# Designing a minibinder against a phospholipase A2 domain

The target is a phospholipase A2 domain-containing protein from Pteriomorphia, possibly shown as a single domain: MDVQVKNYLNTKNRRDSNSSEKPFAPEKTGEPEGGLGVGIFPGTKWCGLGNDASSYDDLGKFNVTDACCREHDHCPYFIDHFETKYNYQNPYPWTLSHCDCDNKLYGCLKKANTSASDEVGKLFFGLLNVHCFTFQEGEYCAKSHFSGLYCEEKGYGERAVTQTFPHQWGEDILG

The starting binder has 63 residues: VNDFFDPNSPDYKKMREIFLKYIEMRKNGASDDELVKFLEESLKDFNPEDAKLFKVSIAFGKI

Predicted structure:
């Protein structure tokens, strides 16, 4: 006979009353209502498409990993899937974040060093191998031809410039 | 970034269309079963690795 043993410490004495009125991740375009499981890593509330959290302090079973994702979800500079923002058109089906945010997520997941953090890291930094962006002054396309084949008008100023994230998840970082 | 998601890849336009429909279905309250069925039908002609990459991209679209 199998007994479901919950081997997690109960945190009942840490009541939800401490989680009132905390900021959620802002400006999540396409955020699903009802917190469906599709698009969020099981055992987390913040890792994936939108969030399932009832408040800022609401973390899933894998709370260390989830806190990393929560911090990343509060990145102040991001470009949603296929969105044009910061004079750059995101061609990917995922959110692009400022490189500082992705660097923090990478380090947070490495420091967490759990099965869950490893799995999230493998998917985000390994399999998808996402880009991040920085702000740079330079030429940008102010108005694209409706076909997308060429730029009709150019501008000059601050814009997002993407780059490949410099670390692979399985990489042995000797520095 | 994986070549599958490159704007110049032969599958890019189809991939983008499937993703946008998926997001629309979610916003309109589609059940998990409906979403899974939509993805399986939409991705059946992709090679298995590209289909896997697509499914992962929708799981982590906001990370």
């Amino acid at each position: 006979m199998d007994v479901q043993v919950k081997n997690y410490l109960n945190t009942k004495n840490r009541r939800d009353s401490n989680s009132s009125e905390k900021p959620f991740a802002p400006e999540k375009t396409g955020e699903p209502e009802g917190g469906l499981g599709v698009g969020i890593f099981p055992g987390t509330k913040w890792c994936g498409l939108g969030n399932d959290a009832s408040s800022y302090d609401d973390l899933g079973k894998f709370n260390v990993t989830d806190a990393c994702c929560r911090e990343h979800d509060h990145c102040p500079y991001f470009i949603d899937h296929f969105e044009t923002k910061y004079n750059y058109q995101n061609p990917y089906p995922w959110t692009l974040s400022h490189c500082d945010c992705d660097n923090k997520l990478y380090g947070c997941l490495k420091k967490a060093n759990t099965s869950a953090s490893d799995e999230v890291g493998k998917l985000f930094f390994g399999l998808l191998n996402v880009h991040c962006f920085t702000f740079q002054e330079g030429e940008y396309c102010a108005k694209s031809h409706f076909s997308g084949l060429y730029c009709e008008e150019k501008g000059y100023g601050e814009r997002a410039v993407t780059q490949t994230f410099p670390h692979q998840w399985g990489e042995d970082i000797l520095g | 970034v994986n070549d599958f998601f490159d704007p110049n890849s032969p599958d890019y336009k189809k991939m983008r269309e499937i993703f946008l429909k998926y997001i629309e279905m979610r916003k309109n309250g589609a059940s998990d079963d409906e979403l899974v069925k939509f993805l399986e039908e939409s991705l059946k002609d992709f090679n298995p690795e590209d289909a896997k990459l697509f499914k992962v991209s929708i799981a982590f679209g906001k990370i």

The site combines a hydrophobic helical patch, including target L123, F124, L127 and L128, with loops bearing target L49, F82 and P91 to T95. The binder's N-terminal loop lies against target Y92 and W94, its first helix meets target F82 and P93, and its third helix covers the patch.

All structures and binding effects here are model predictions, and experiments might disagree. Each step mutates the best design so far, called the reference.

## Step 1: F19->H + G61->M

The prediction flags F19->H + G61->M as a possible affinity gain. M61 trades glycine's hydrogen bonds to target T95 for packing against target L49 and W94. H19 keeps target P93 but leaves H81 and F82. Neither mutation is tested alone, and both are carried forward.

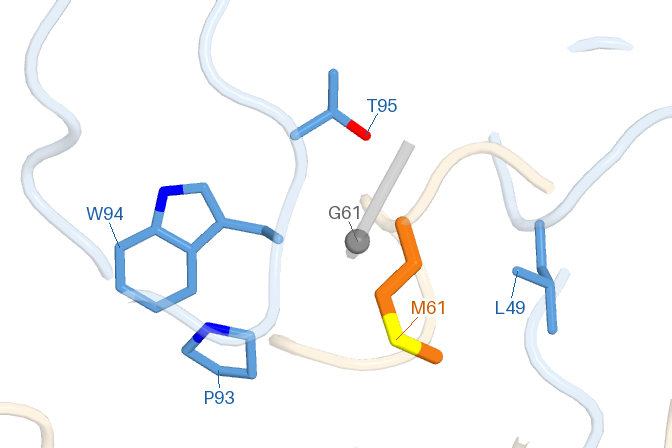
G61->M beside target L49, P93, W94 and T95, with the old residue gray, the new orange and the target blue. Dashes in these pictures mark polar contacts in a single prediction; some don't hold up in repeat predictions, and the text doesn't count them.

## Step 2: F5->I + Y22->F + F60->N

F5->I + Y22->F + F60->N seems to diminish predicted affinity greatly, and the variant cannot be placed reliably. In the reference, F5 rests on target P93, W94 and L128, and F60 on the helical patch. A small, polar asparagine probably suits that patch poorly.

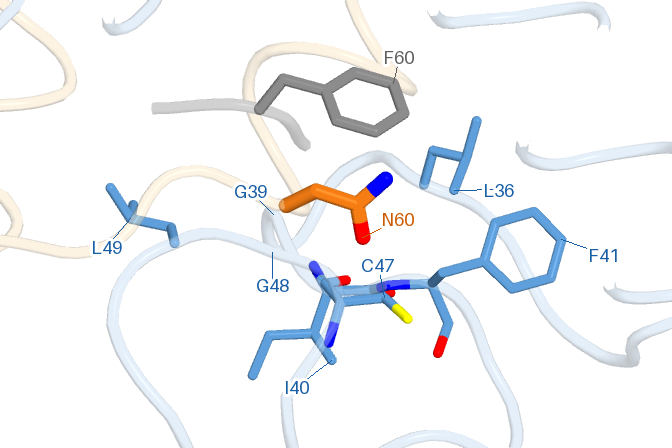
F60->N overlaid on the reference pose, near target L36, F41 and L49.

## Step 3: N2->Y + L53->D + F60->I

N2->Y + L53->D + F60->I is expected to weaken binding severely. No dependable complex emerges, so only the old contacts offer clues. Aspartate puts a charge where L53 meets target L127, and isoleucine removes the ring lying against target F124. Either could be costly.

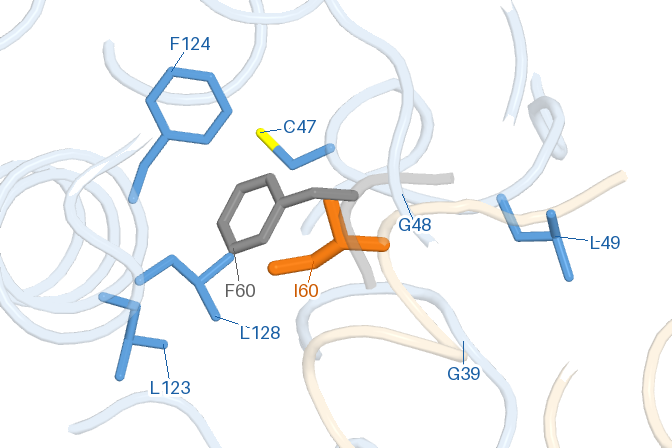
F60->I overlaid on the reference pose, near target L123, F124 and L128.

## Step 4: N2->P + A59->M

N2->P + A59->M registers as a possible gain in computed affinity. P2 packs against target L128, replacing asparagine's hydrogen bonds, and may stiffen the N-terminal loop. In the third helix, M59 reaches target G39, F41 and L123, whereas alanine only grazes the site. This variant becomes the reference.

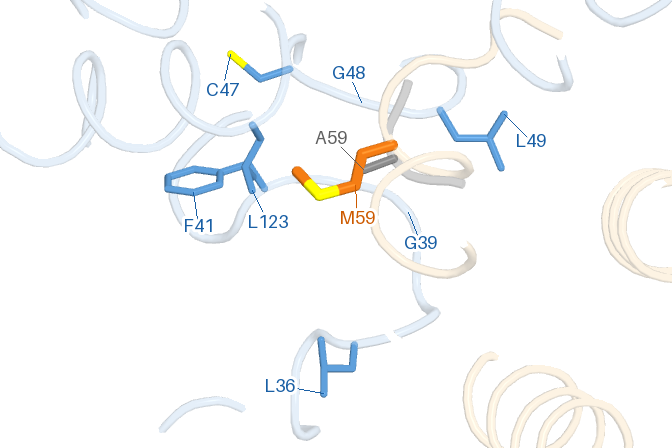
A59->M among target G39, F41, L49 and L123.

## Step 5: H19->F + M59->A + M61->G

H19->F + M59->A + M61->G seems to leave predicted affinity intact, although most of the methionines' packing disappears. This variant is simply the starting binder with P2, which suggests that proline can supply much of the gain so far. The reference keeps H19, M59 and M61.

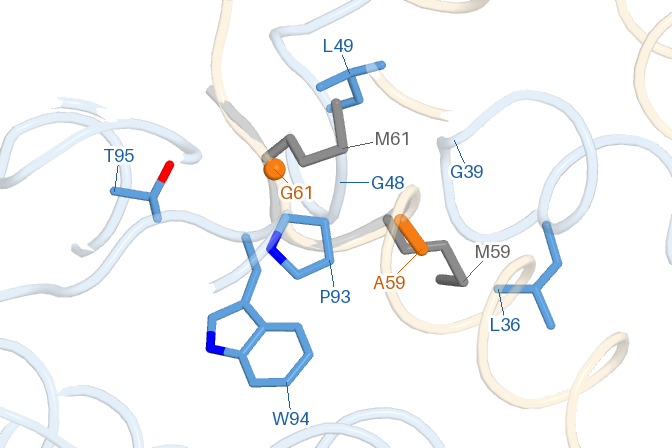
M59->A + M61->G near target G39, L49, P93 and W94.

## Step 6: F5->Y + R26->F

F5->Y + R26->F is expected to weaken binding sharply. Y5 stays on target P93 and W94 but exchanges L128 for Y92. In the first helix, F26 still touches target L49 but cannot make arginine's hydrogen bond to the target V38 backbone. Both losses may matter.

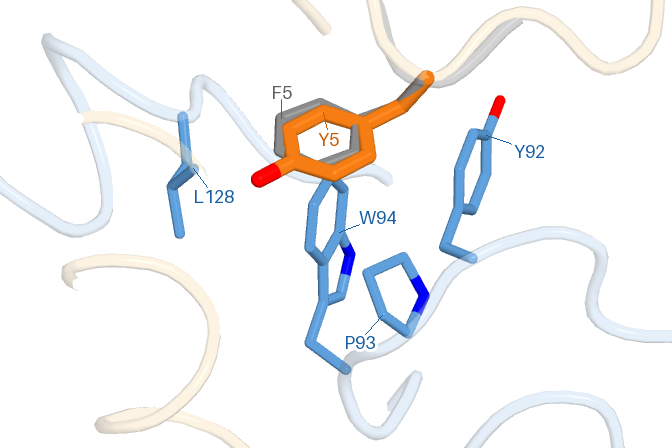
F5->Y beside target Y92, P93, W94 and L128.

## Step 7: R26->I + F60->Y

The prediction flags R26->I + F60->Y as a possible affinity loss. Y60 retains the helical patch and adds a hydrogen bond to the target F124 backbone. The shorter I26 loses the bond to target V38 and most contact with L49, which may outweigh that addition.

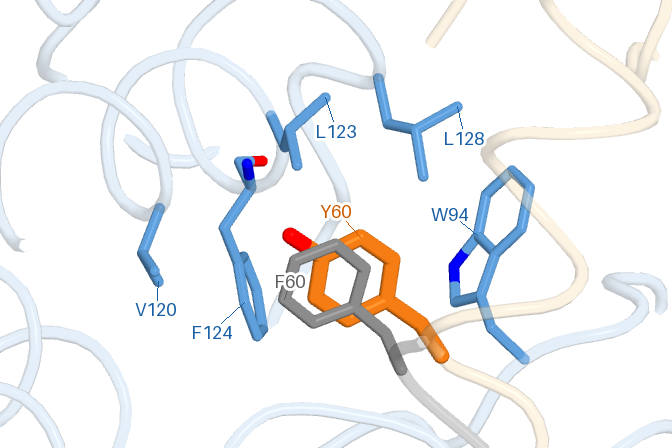
F60->Y among target W94, L123, F124 and L128.

## Step 8: H19->S + V36->W

H19->S + V36->W appears to preserve modelled affinity. S19 keeps target F82 while losing P93, and binder position 36, in the second helix, only brushes target V38 with either side chain. Both positions look permissive, but neither mutation is retained.

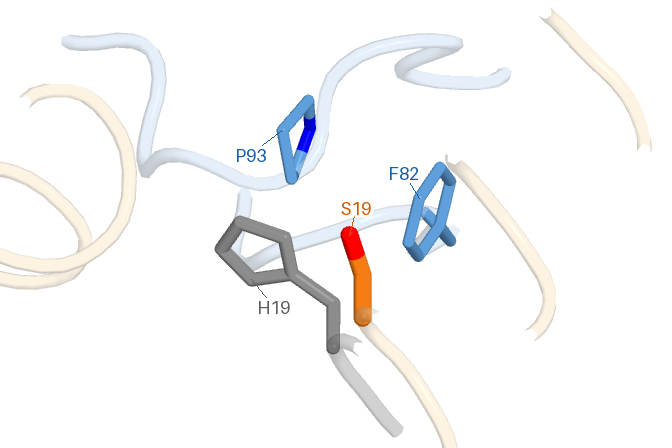
H19->S beside target F82 and P93.

## Step 9: F5->L + K52->Y

F5->L + K52->Y is expected to weaken binding greatly. Y52 finds target L36 and L127, but L5 loses target L128, and binder V1 leaves target Y92, W94 and H131. Phenylalanine may be needed to seat the whole N-terminal loop.

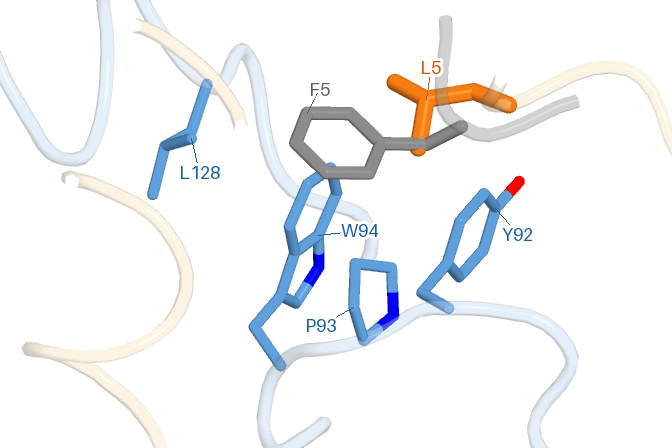
F5->L beside target Y92, P93, W94 and L128.

## Step 10: R16->K + Y22->F + K55->R

R16->K + Y22->F + K55->R registers as a possible gain in computed affinity. K16 stays against target F82, F22 keeps target L49 but gives up a hydrogen bond to G37, and R55 only skims target L36. These contacts do not explain the improvement. All three mutations enter the reference.

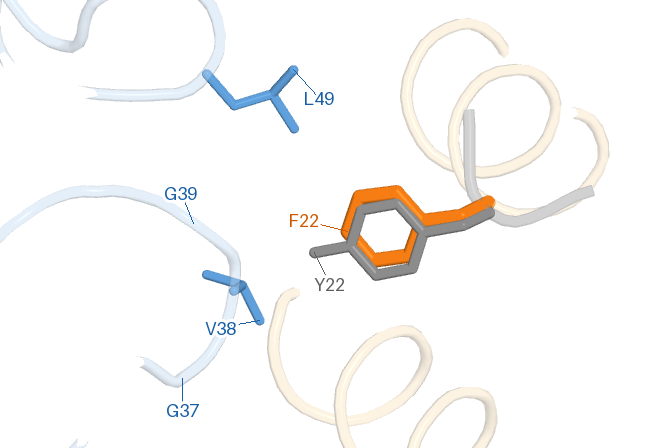
Y22->F near target G37, V38, G39 and L49.

## Step 11: P2->S + H19->F

P2->S + H19->F seems to diminish predicted affinity. S2 scarcely reaches target L128, while either ring at binder position 19 meets target P93. Losing proline's packing and rigidity is the likelier cause, in keeping with step 5.

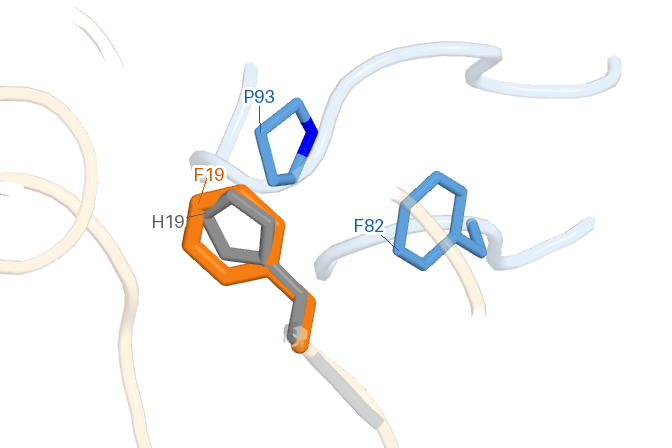
H19->F beside target F82 and P93.

## Step 12: K16->W + L20->E

K16->W + L20->E is expected to weaken binding. Both first-helix positions face target F82. Tryptophan maintains that contact, but glutamate largely gives it up, plausibly because a carboxylate is a poor substitute for leucine against an aromatic ring.

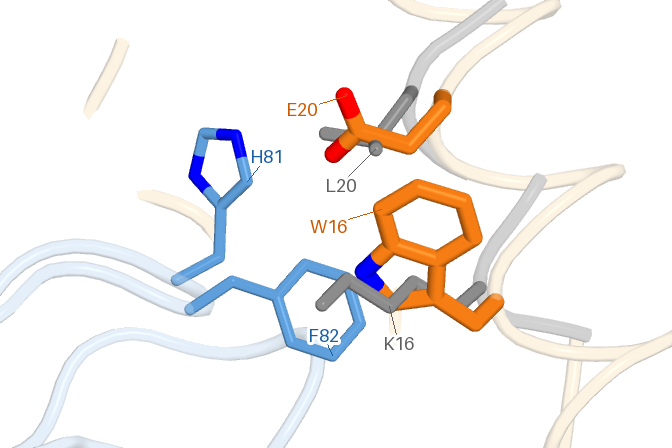
K16->W + L20->E beside target H81 and F82.

## Step 13: K16->R + K52->Y + I58->L

The prediction flags K16->R + K52->Y + I58->L as possibly neutral for affinity. R16 holds target F82, Y52 gains packing on target L127, and L58 eases away from target L49. These changes may be minor or may cancel, and the reference stands.

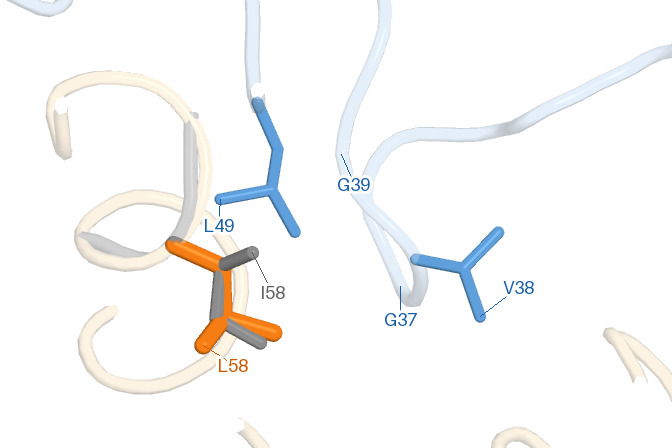
I58->L near target G37, V38, G39 and L49.

## Step 14: K16->R + R26->K + K52->Y

K16->R + R26->K + K52->Y seems to leave modelled affinity intact and is not adopted. K26 lies against target L49 without arginine's hydrogen bond, so a long, positive side chain may suffice. Y52 meets target L36 and L127 and is again tolerated, pointing to F5->L as the problem in step 9.

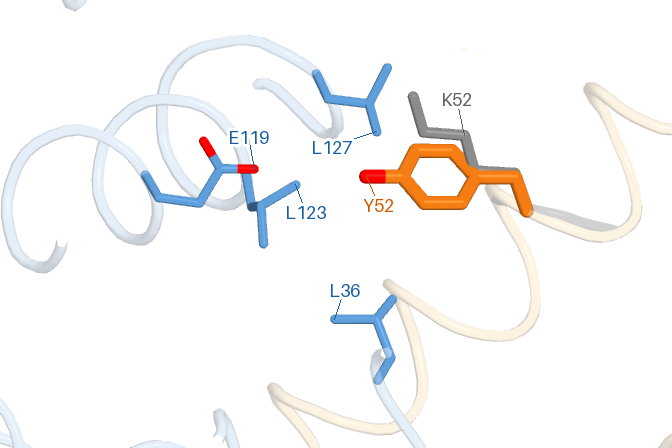
K52->Y near target L36, E119, L123 and L127.

## Step 15: P2->V + L39->I

P2->V + L39->I is expected to weaken binding severely. V2 loses target L128, and binder V1 comes away from target Y92, W94 and H131. Because binder L39 has only a glancing contact with target G37 to lose, a dislodged N-terminus is the more plausible explanation.

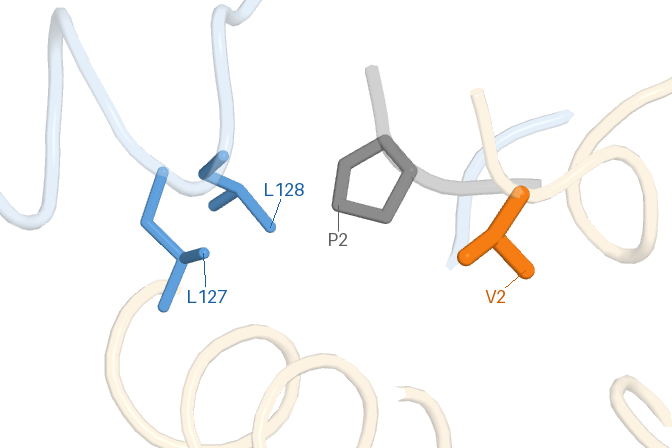
P2->V beside target L127 and L128.

## Step 16: F5->T + V56->K

F5->T + V56->K registers as a possible large loss of computed affinity, with no trustworthy bound structure. Threonine removes the ring spanning target W94 and L128. Lysine brings a charge where V56 nestles among target L123, L127 and L128. Both plausibly disrupt hydrophobic packing.

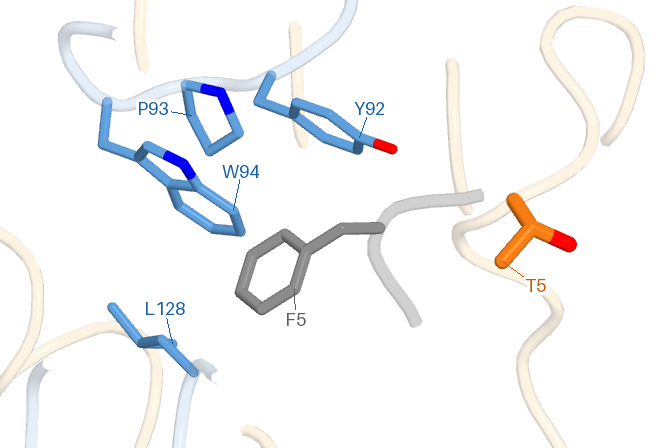
F5->T overlaid on the reference pose, near target Y92, P93, W94 and L128.

## Step 17: F5->L + V56->Y

F5->L + V56->Y seems to diminish predicted affinity greatly. Both positions lose target L128, and binder V1 detaches as it does in step 9. Tyrosine may be too bulky for valine's place, although F5->L could account for the loss alone.

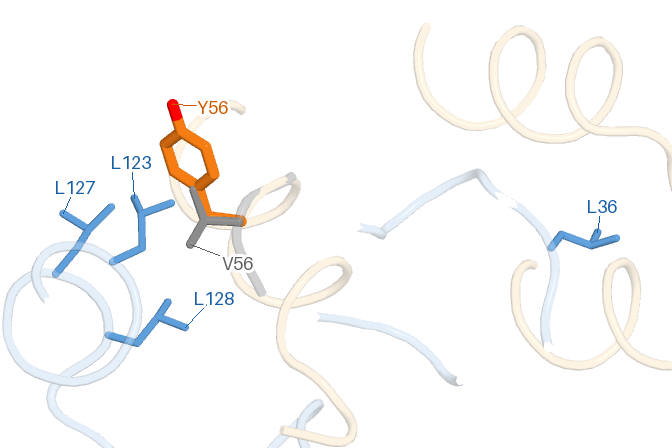
V56->Y among target L36, L123, L127 and L128.

## Step 18: P2->R + R26->M

P2->R + R26->M is expected to weaken binding. R2 leaves target L128 and only grazes L127. M26 preserves packing on target L49 but lacks arginine's charge and hydrogen bond. The two effects cannot be separated here.

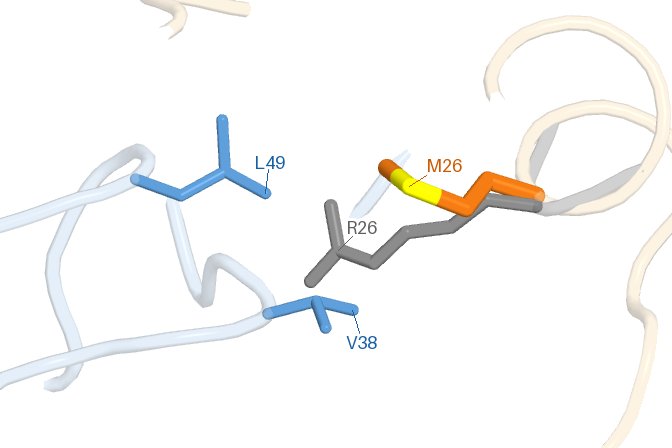
R26->M near target V38 and L49, with the reference overlaid on the new pose.

## Step 19: F22->L + F60->M

The prediction flags F22->L + F60->M as a possible affinity loss. L22 no longer reaches target L49, and binder R26 and I63 lose their packing there too. M60 still covers the helical patch but lacks the backbone hydrogen bond with target T95. Either ring may help position its neighbours.

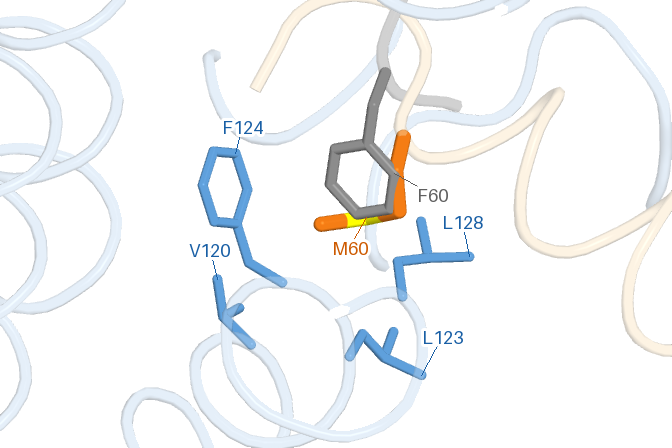
F60->M near target V120, L123, F124 and L128, with the reference overlaid on the new pose.

## The resulting design and what the target wants

The best design is the reference from step 10, which carries N2->P + R16->K + F19->H + Y22->F + K55->R + A59->M + G61->M. Its modelled interface is confident, and it is predicted to bind far better than the starting binder.

Its sequence is: VPDFFDPNSPDYKKMKEIHLKFIEMRKNGASDDELVKFLEESLKDFNPEDAKLFRVSIMFMKI

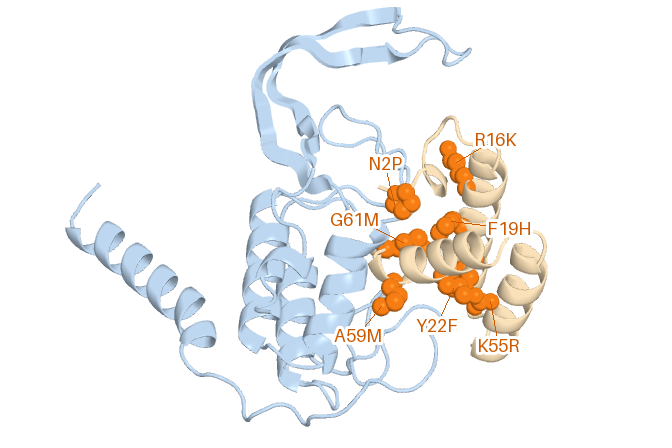
The whole complex, with the target pale blue, the binder pale orange and side chains that differ from the start as orange spheres.

The predictions favor a hydrophobic grip around target L128. Binder P2 and F5 appear to anchor the N-terminal loop there, with F5 bridging to target Y92, P93 and W94. In the third helix, they favor a compact, nonpolar V56 and an aromatic F60 against the helical patch. M59 and M61 extend the packing but appear dispensable.

Along the first helix, the favored residues are a nonpolar L20 against target F82, and an aromatic residue at 22 and a long, positive one at 26 beside target L49. Binder positions 19, 36 and 52 look more forgiving.

The predictions argue against replacing P2, F5 or F60, even with similar side chains, and against putting charges at binder positions 20, 53 and 56. Because the mutations come in groups, these preferences remain inferences.